# Mutating a minibinder against a phasin domain-containing protein

Our target was a phasin domain-containing protein: MTTTTKKTTAAQDAAIKQVETMVAAGKQTLESAMKSGNDAATKGYEQALGLTKEHVAKQSDAFFKGYDTLTSYNKQNLDAITASGAIVTKGVEDISKTWFGFTQSSVEQATETMQALMGCKTLRDVVELQNGFAKTSFDQLIAESAKLSEMTIKVTNDAIEPIKARMNSGVELMMKPLAA

We began with this minibinder: WLVDFVKKIKEIQKSLVRTLLTSIGFDKAADILEGTLEKGFNIIIEAFEMPDKLASSIVEKLEHNN

Modelled complex:
Amino acid sequence: MTTTTKKTTAAQDAAIKQVETMVAAGKQTLESAMKSGNDAATKGYEQALGLTKEHVAKQSDAFFKGYDTLTSYNKQNLDAITASGAIVTKGVEDISKTWFGFTQSSVEQATETMQALMGCKTLRDVVELQNGFAKTSFDQLIAESAKLSEMTIKVTNDAIEPIKARMNSGVELMMKPLAA
Amino acid sequence: WLVDFVKKIKEIQKSLVRTLLTSIGFDKAADILEGTLEKGFNIIIEAFEMPDKLASSIVEKLEHNN
């Protein structure tokens, strides 16, 4: 039984601590990704876009295995879990498309800057061009990062809504939480 | 410094994606999206390093000639 100790109220204080923990965890994740190298990531990039639909099916299978004793439960609970998975799958696809577009724009911008740098004749020309590139790139990266964060938060909120609606209707589901 | 900033943003965005999706039980989706972000950030980092290197070479050449 998970403690019913007011995780909702403590969640506000824990959220602040969680942000600090997320920064530390992000550093560990970055170190692991650097060790993994590039080759699997390259193939995974194109496969991830194609495998999104298969992951919805696999997530449905994983929920069924976790519910072996609960498979006789209300099919409305299963429908809610399936709907949540579809929302996540669509969200991942949308975020990936947006991110790929930004990546292409960033490469194009860097290429244009390199071409302009080759035409520079003075140190002042180089400094001005570098400062312009840095400012534009910084502003665009901040804006894109905010957009990605907003999209991720929206996907998370949308995905949890079908499940929340079932929990409000089904009190017994709240008494025995799913494997989280 | 721009590359360093991009690396910091990469770390934050990967952590945000993992935490949010994992908190609602979609660990595999978190892995996929985190990997997608990582790949894009690495491409951007590599692309942004080229202007920096070229600018440094030009500056060194101009300062050497004085």

Every structure and effect you will meet here came from computation, and none from experiment.

## L2I/L16Y/V59F

In the starting binder, our first template, L2 lay against target F133 and S137, L16 against S149, and V59 against L123 and V126. The mutations were predicted to be tolerated, and we kept the template. In a shifted pose, I2 traded target F133 for F138, Y16 added I153, and F59 lost V126, so gains and losses may have cancelled.

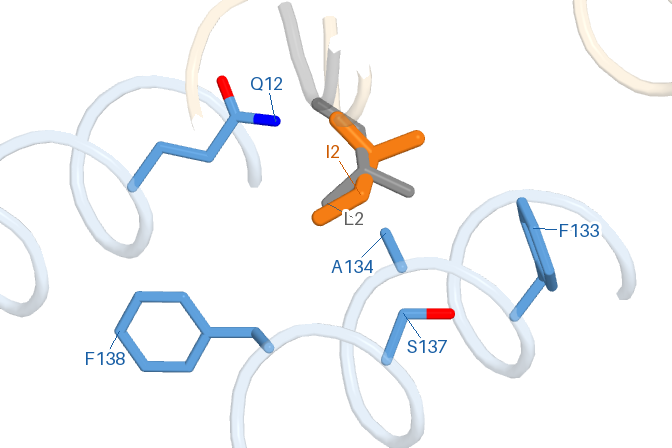
L2I near target F133, S137 and F138, with the old side chain gray, the new one orange and target residues blue. Only one of the repeated predictions is pictured each time, with dashes for its possible hydrogen bonds; some don't hold up in repeat predictions, and the text doesn't count them.

## I9L/L16H

Binder I9 touched target L141, and L16 touched S149. Predicted binding hardly changed, so the template stayed. The pose moved, L9 reached target S145, and H16 met I153 and hydrogen-bonded to S149. Notice that extra contacts need not bring a gain.

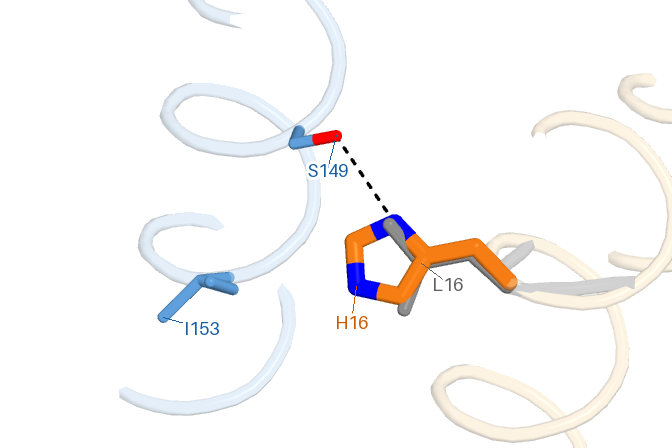
L16H beside target S149 and I153.

## I32K/K39I

Neither I32 nor K39, on the binder's second helix, had a steady target partner. This variant was predicted to bind better and became the template. The pose shifted, but K32 only grazed target V92 and I39 found no lasting partner, leaving the gain unexplained.

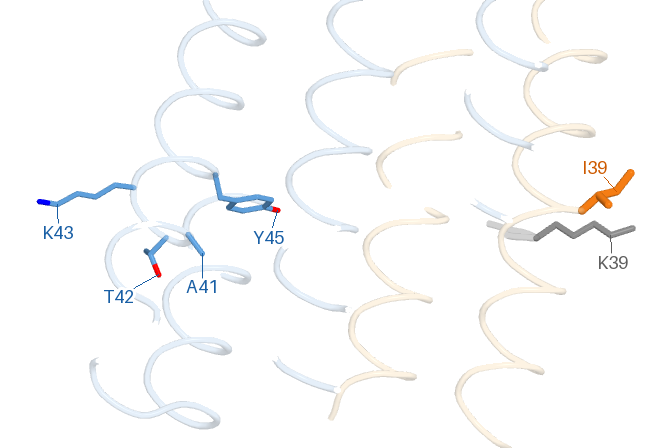
K39I with target A41, T42, K43 and Y45.

## Q13P/F48M

Binder Q13 hydrogen-bonded to target S149 and the S145 backbone, while F48 rested on S106, F133 and S137. The pair was predicted to be damaging. P13 lost both bonds, and M48 retained only target F133. Either loss could have mattered, and proline may also have distorted the first helix.

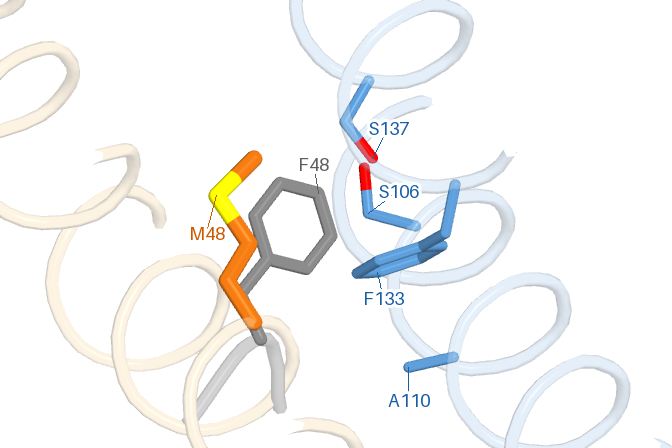
F48M among target S106, A110, F133 and S137.

## T36A/I43K/A55L

Here binder T36 contacted target S96, W99 and F100, I43 met T103, and A55 met L117 and Q130. The prediction was for worse binding. A36 lost target S96, K43 stayed on T103, and L55 moved to V126. Binder P51 also lost packing, perhaps because the nearby leucine needed more room.

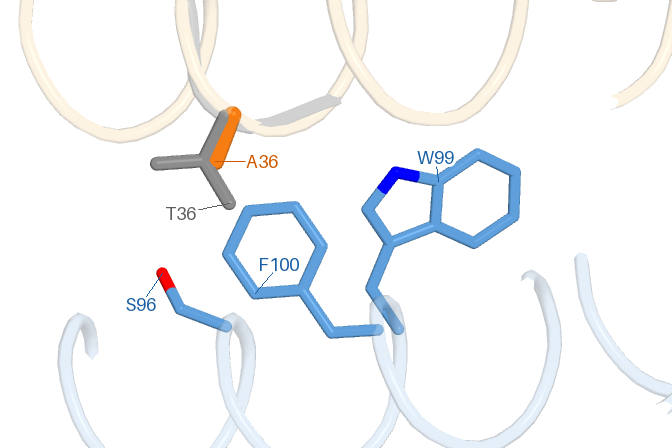
T36A beside target S96, W99 and F100.

## F5L/T36I/L62Y

Binder F5 covered target F138, L141 and I142, T36 contacted S96, W99 and F100, and L62 met T122 and L123. These mutations were predicted to be damaging. The pose shifted and I36 kept its partners, but L5 held only target F138 and Y62 only L123, suggesting thinner packing near both binder termini.

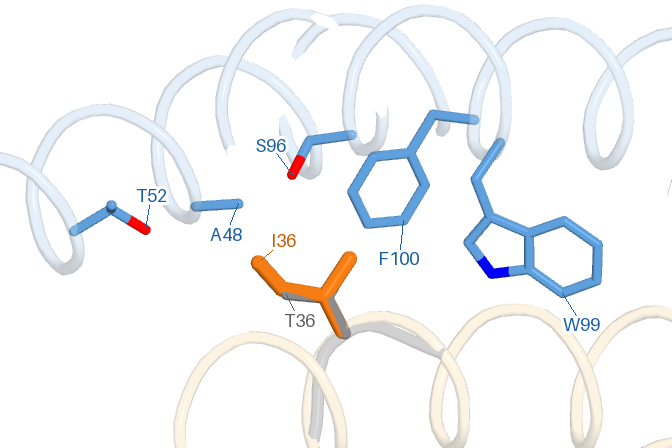
T36I with target S96, W99 and F100.

## L20G/I44L/M50I

Binder L20 sat on target T152 and I153, I44 on W99, F102, T103 and S106, and M50 on M114. The variant was predicted to bind worse. G20 made only glancing contacts, L44 lost target S106, and I50 kept M114. Glycine, which removes a side chain and loosens helices, was one plausible cause.

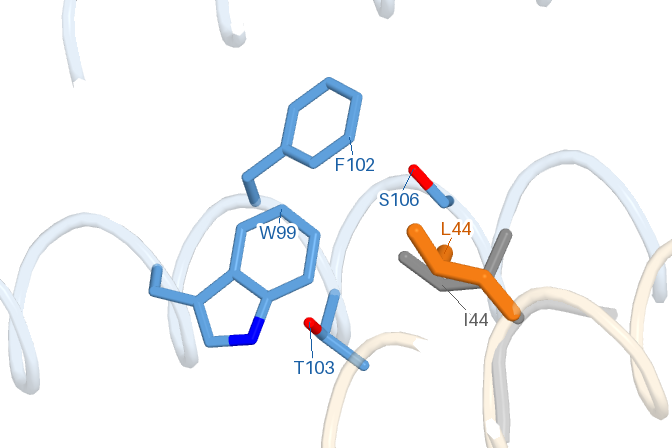
I44L among target W99, F102, T103 and S106.

## F26A/M50Q/P51Y

F26, in the binder's loop, touched target S84, G85 and V88. Binder M50 touched target M114, and P51 touched A110, T113, M114 and F133. The combination was predicted to be advantageous, and we carried it forward. A26 and Q50 merely brushed the target, while Y51 gave up target A110 and added L117 and Q130. Tyrosine may have filled this site better while relieving a helix of proline, though it was never tested alone.

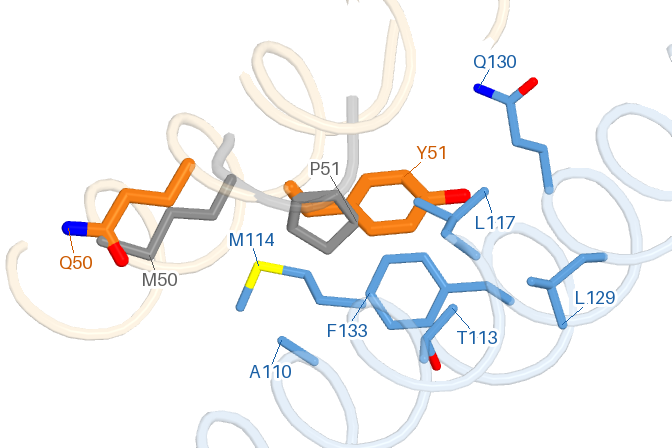
P51Y and M50Q near target T113, M114, L117, Q130 and F133.

## Q13L/G40I/Y51V

Binder Q13 now hydrogen-bonded to target S145 and S149, G40 skimmed W99 and T103, and Y51 spanned T113, M114, L117, Q130 and F133. Worse binding was predicted. L13 and I40 both packed against target W99, but the serine bonds and the binder's backbone bonds to W99 vanished, and V51 covered less surface. The added hydrophobic contact apparently could not compensate.

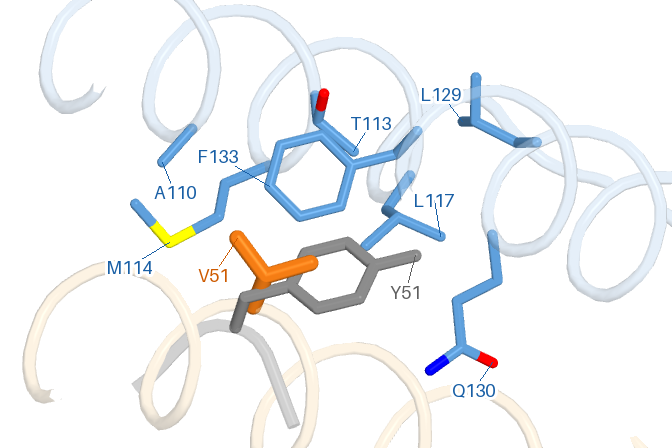
Y51V with target A110, M114, L117 and F133.

## L2F/A29V/F48L

Binder L2 and F48 shared target F133 and S137, and A29 lightly touched V88 and V92. This set was predicted to be damaging. V29 packed more firmly, but F2 moved toward target F138 and L48 kept only F133. As with methionine, leucine may have lacked the ring's reach at position 48.

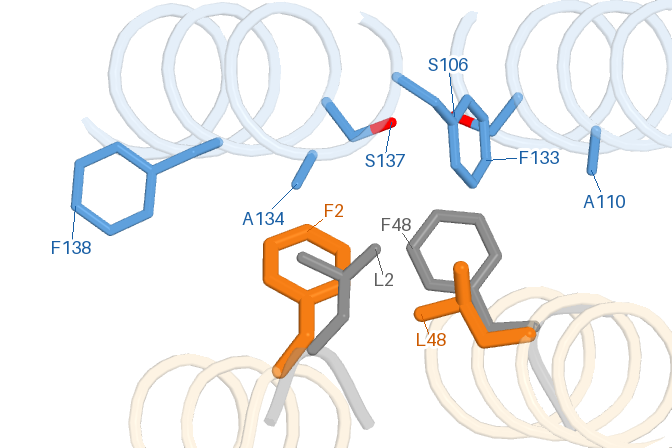
L2F and F48L near target A110, F133, S137 and F138.

## F41L/L62H

Binder F41 leaned on target W99, and L62 on K121, T122 and L123. This variant was predicted to bind far worse. L41 still touched target W99, whereas H62 retained only T122. Losing an aromatic pairing, losing hydrophobic cover for target L123, or both could explain it.

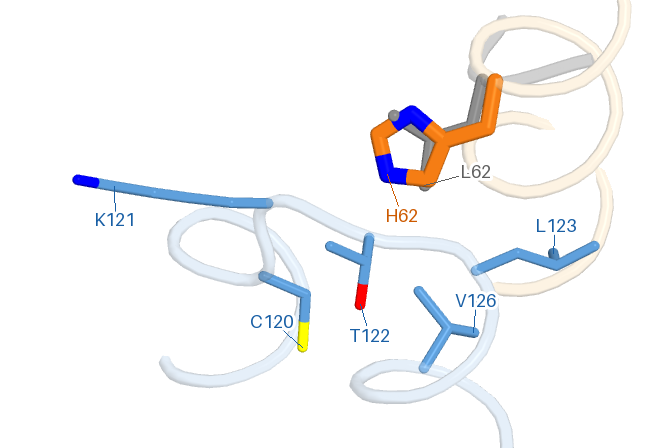
L62H beside target K121, T122 and L123.

## I44W/Q50N

Binder I44 nestled among target W99, F102, T103 and S106, while Q50 grazed M114. The mutations were predicted to be severely damaging. N50 remained peripheral. W44 hydrogen-bonded to target S106 and reached S137, but left W99 and T103 as the pose shifted. Tryptophan was probably too bulky here.

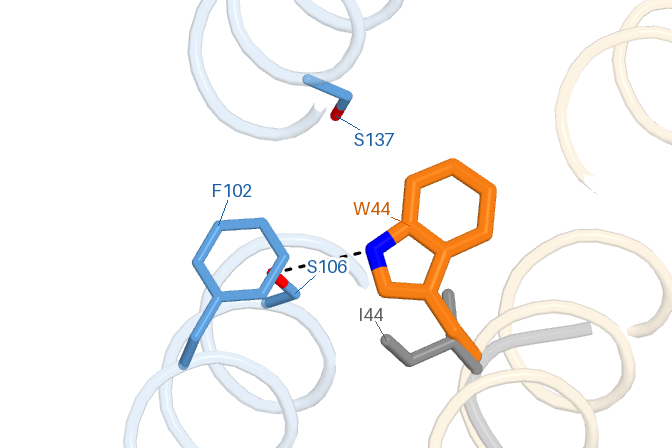
I44W with target F102, S106 and S137.

## W1N/I9L/L16H

Binder W1 had no steady partner by now, I9 touched target L141, and L16 touched S149. Predicted to bind far better, this variant became the template. N1 stayed free, L9 added target S145, and H16 hydrogen-bonded to S149. Recall that I9L/L16H was merely tolerated earlier. The difference could lie in W1N or in the changed template; the contacts did not settle it.

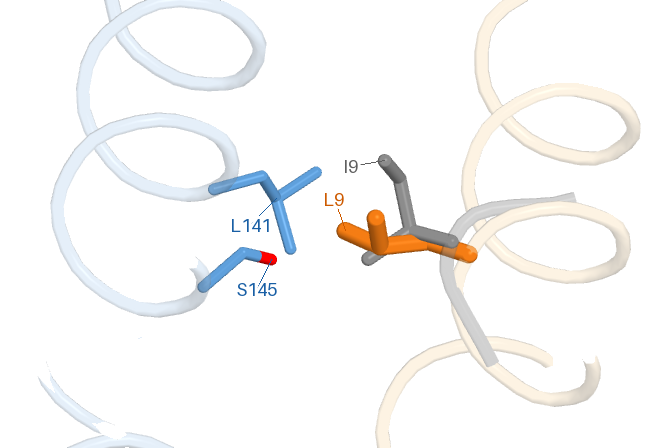
I9L beside target L141 and S145.

## L21M/L37V/Q50D

Binder L21 skimmed target T152 and T156, L37 lay on W99, and Q50 brushed M114. The changes were predicted to be tolerated and were not kept. M21 gained target V155, while V37 lost its W99 packing but preserved the backbone hydrogen bond, possibly an even trade.

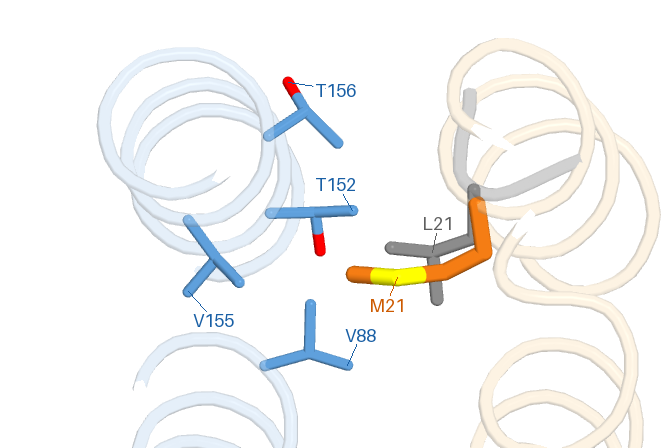
L21M near target T152, V155 and T156.

## L20F/I44P/V59A

Binder L20 met target T152 and I153, I44 met W99, F102, T103 and S106, and V59 met L123 and V126. Binding was predicted to be much worse. F20 added target T156, but P44 and A59 nearly lost contact. Proline likely both emptied its pocket and disturbed the second helix.

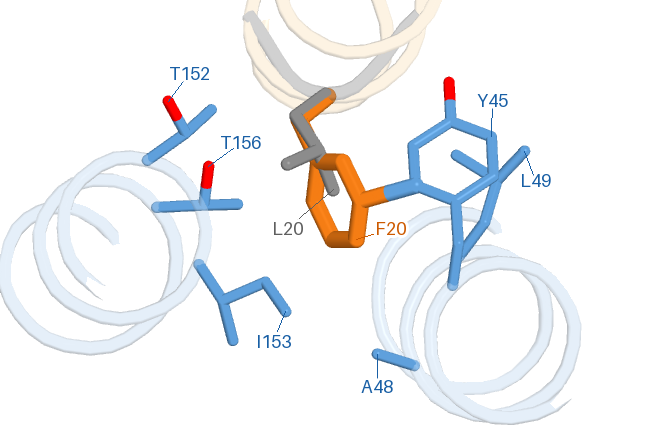
L20F with target T152, I153 and T156.

## What the predictions favored

The best design combined I32K/K39I, F26A/M50Q/P51Y and W1N/I9L/L16H, and was predicted to bind far better than the start: NLVDFVKKLKEIQKSHVRTLLTSIGADKAADKLEGTLEIGFNIIIEAFEQYDKLASSIVEKLEHNN

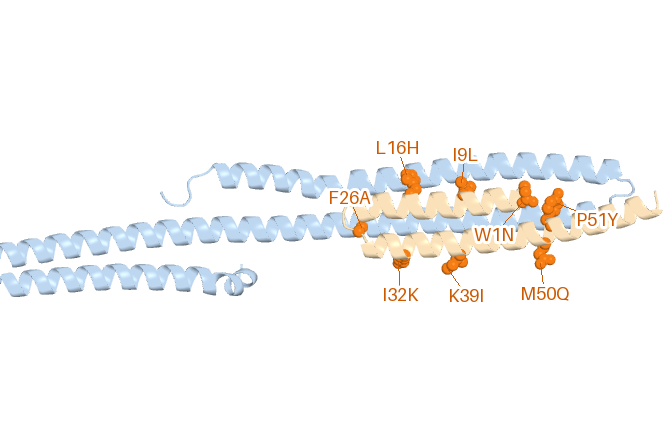
The final complex, with the target pale blue, the binder pale orange and mutated side chains as orange spheres.

So what did this target want? Because mutations came in groups, our answers are inferences. On the binder's first helix, the predictions favored hydrophobic L2, F5 and L9 around target F138 and L141, hydrogen-bonding Q13 and H16 facing S145 and S149, and L20 against T152 and I153.

On the second helix, they favored aromatic F41 and backbone bonds from positions 36 and 37 at target W99, with compact, branched I44 alongside. Further on, they favored aromatic F48 and Y51 around target F133, and aliphatic V59 and L62 over target L123.

They disfavored variants with helical prolines, glycine at binder position 20, great bulk at 44, smaller side chains in place of those aromatics, polar rings at 62, or no hydrogen bonding at 13.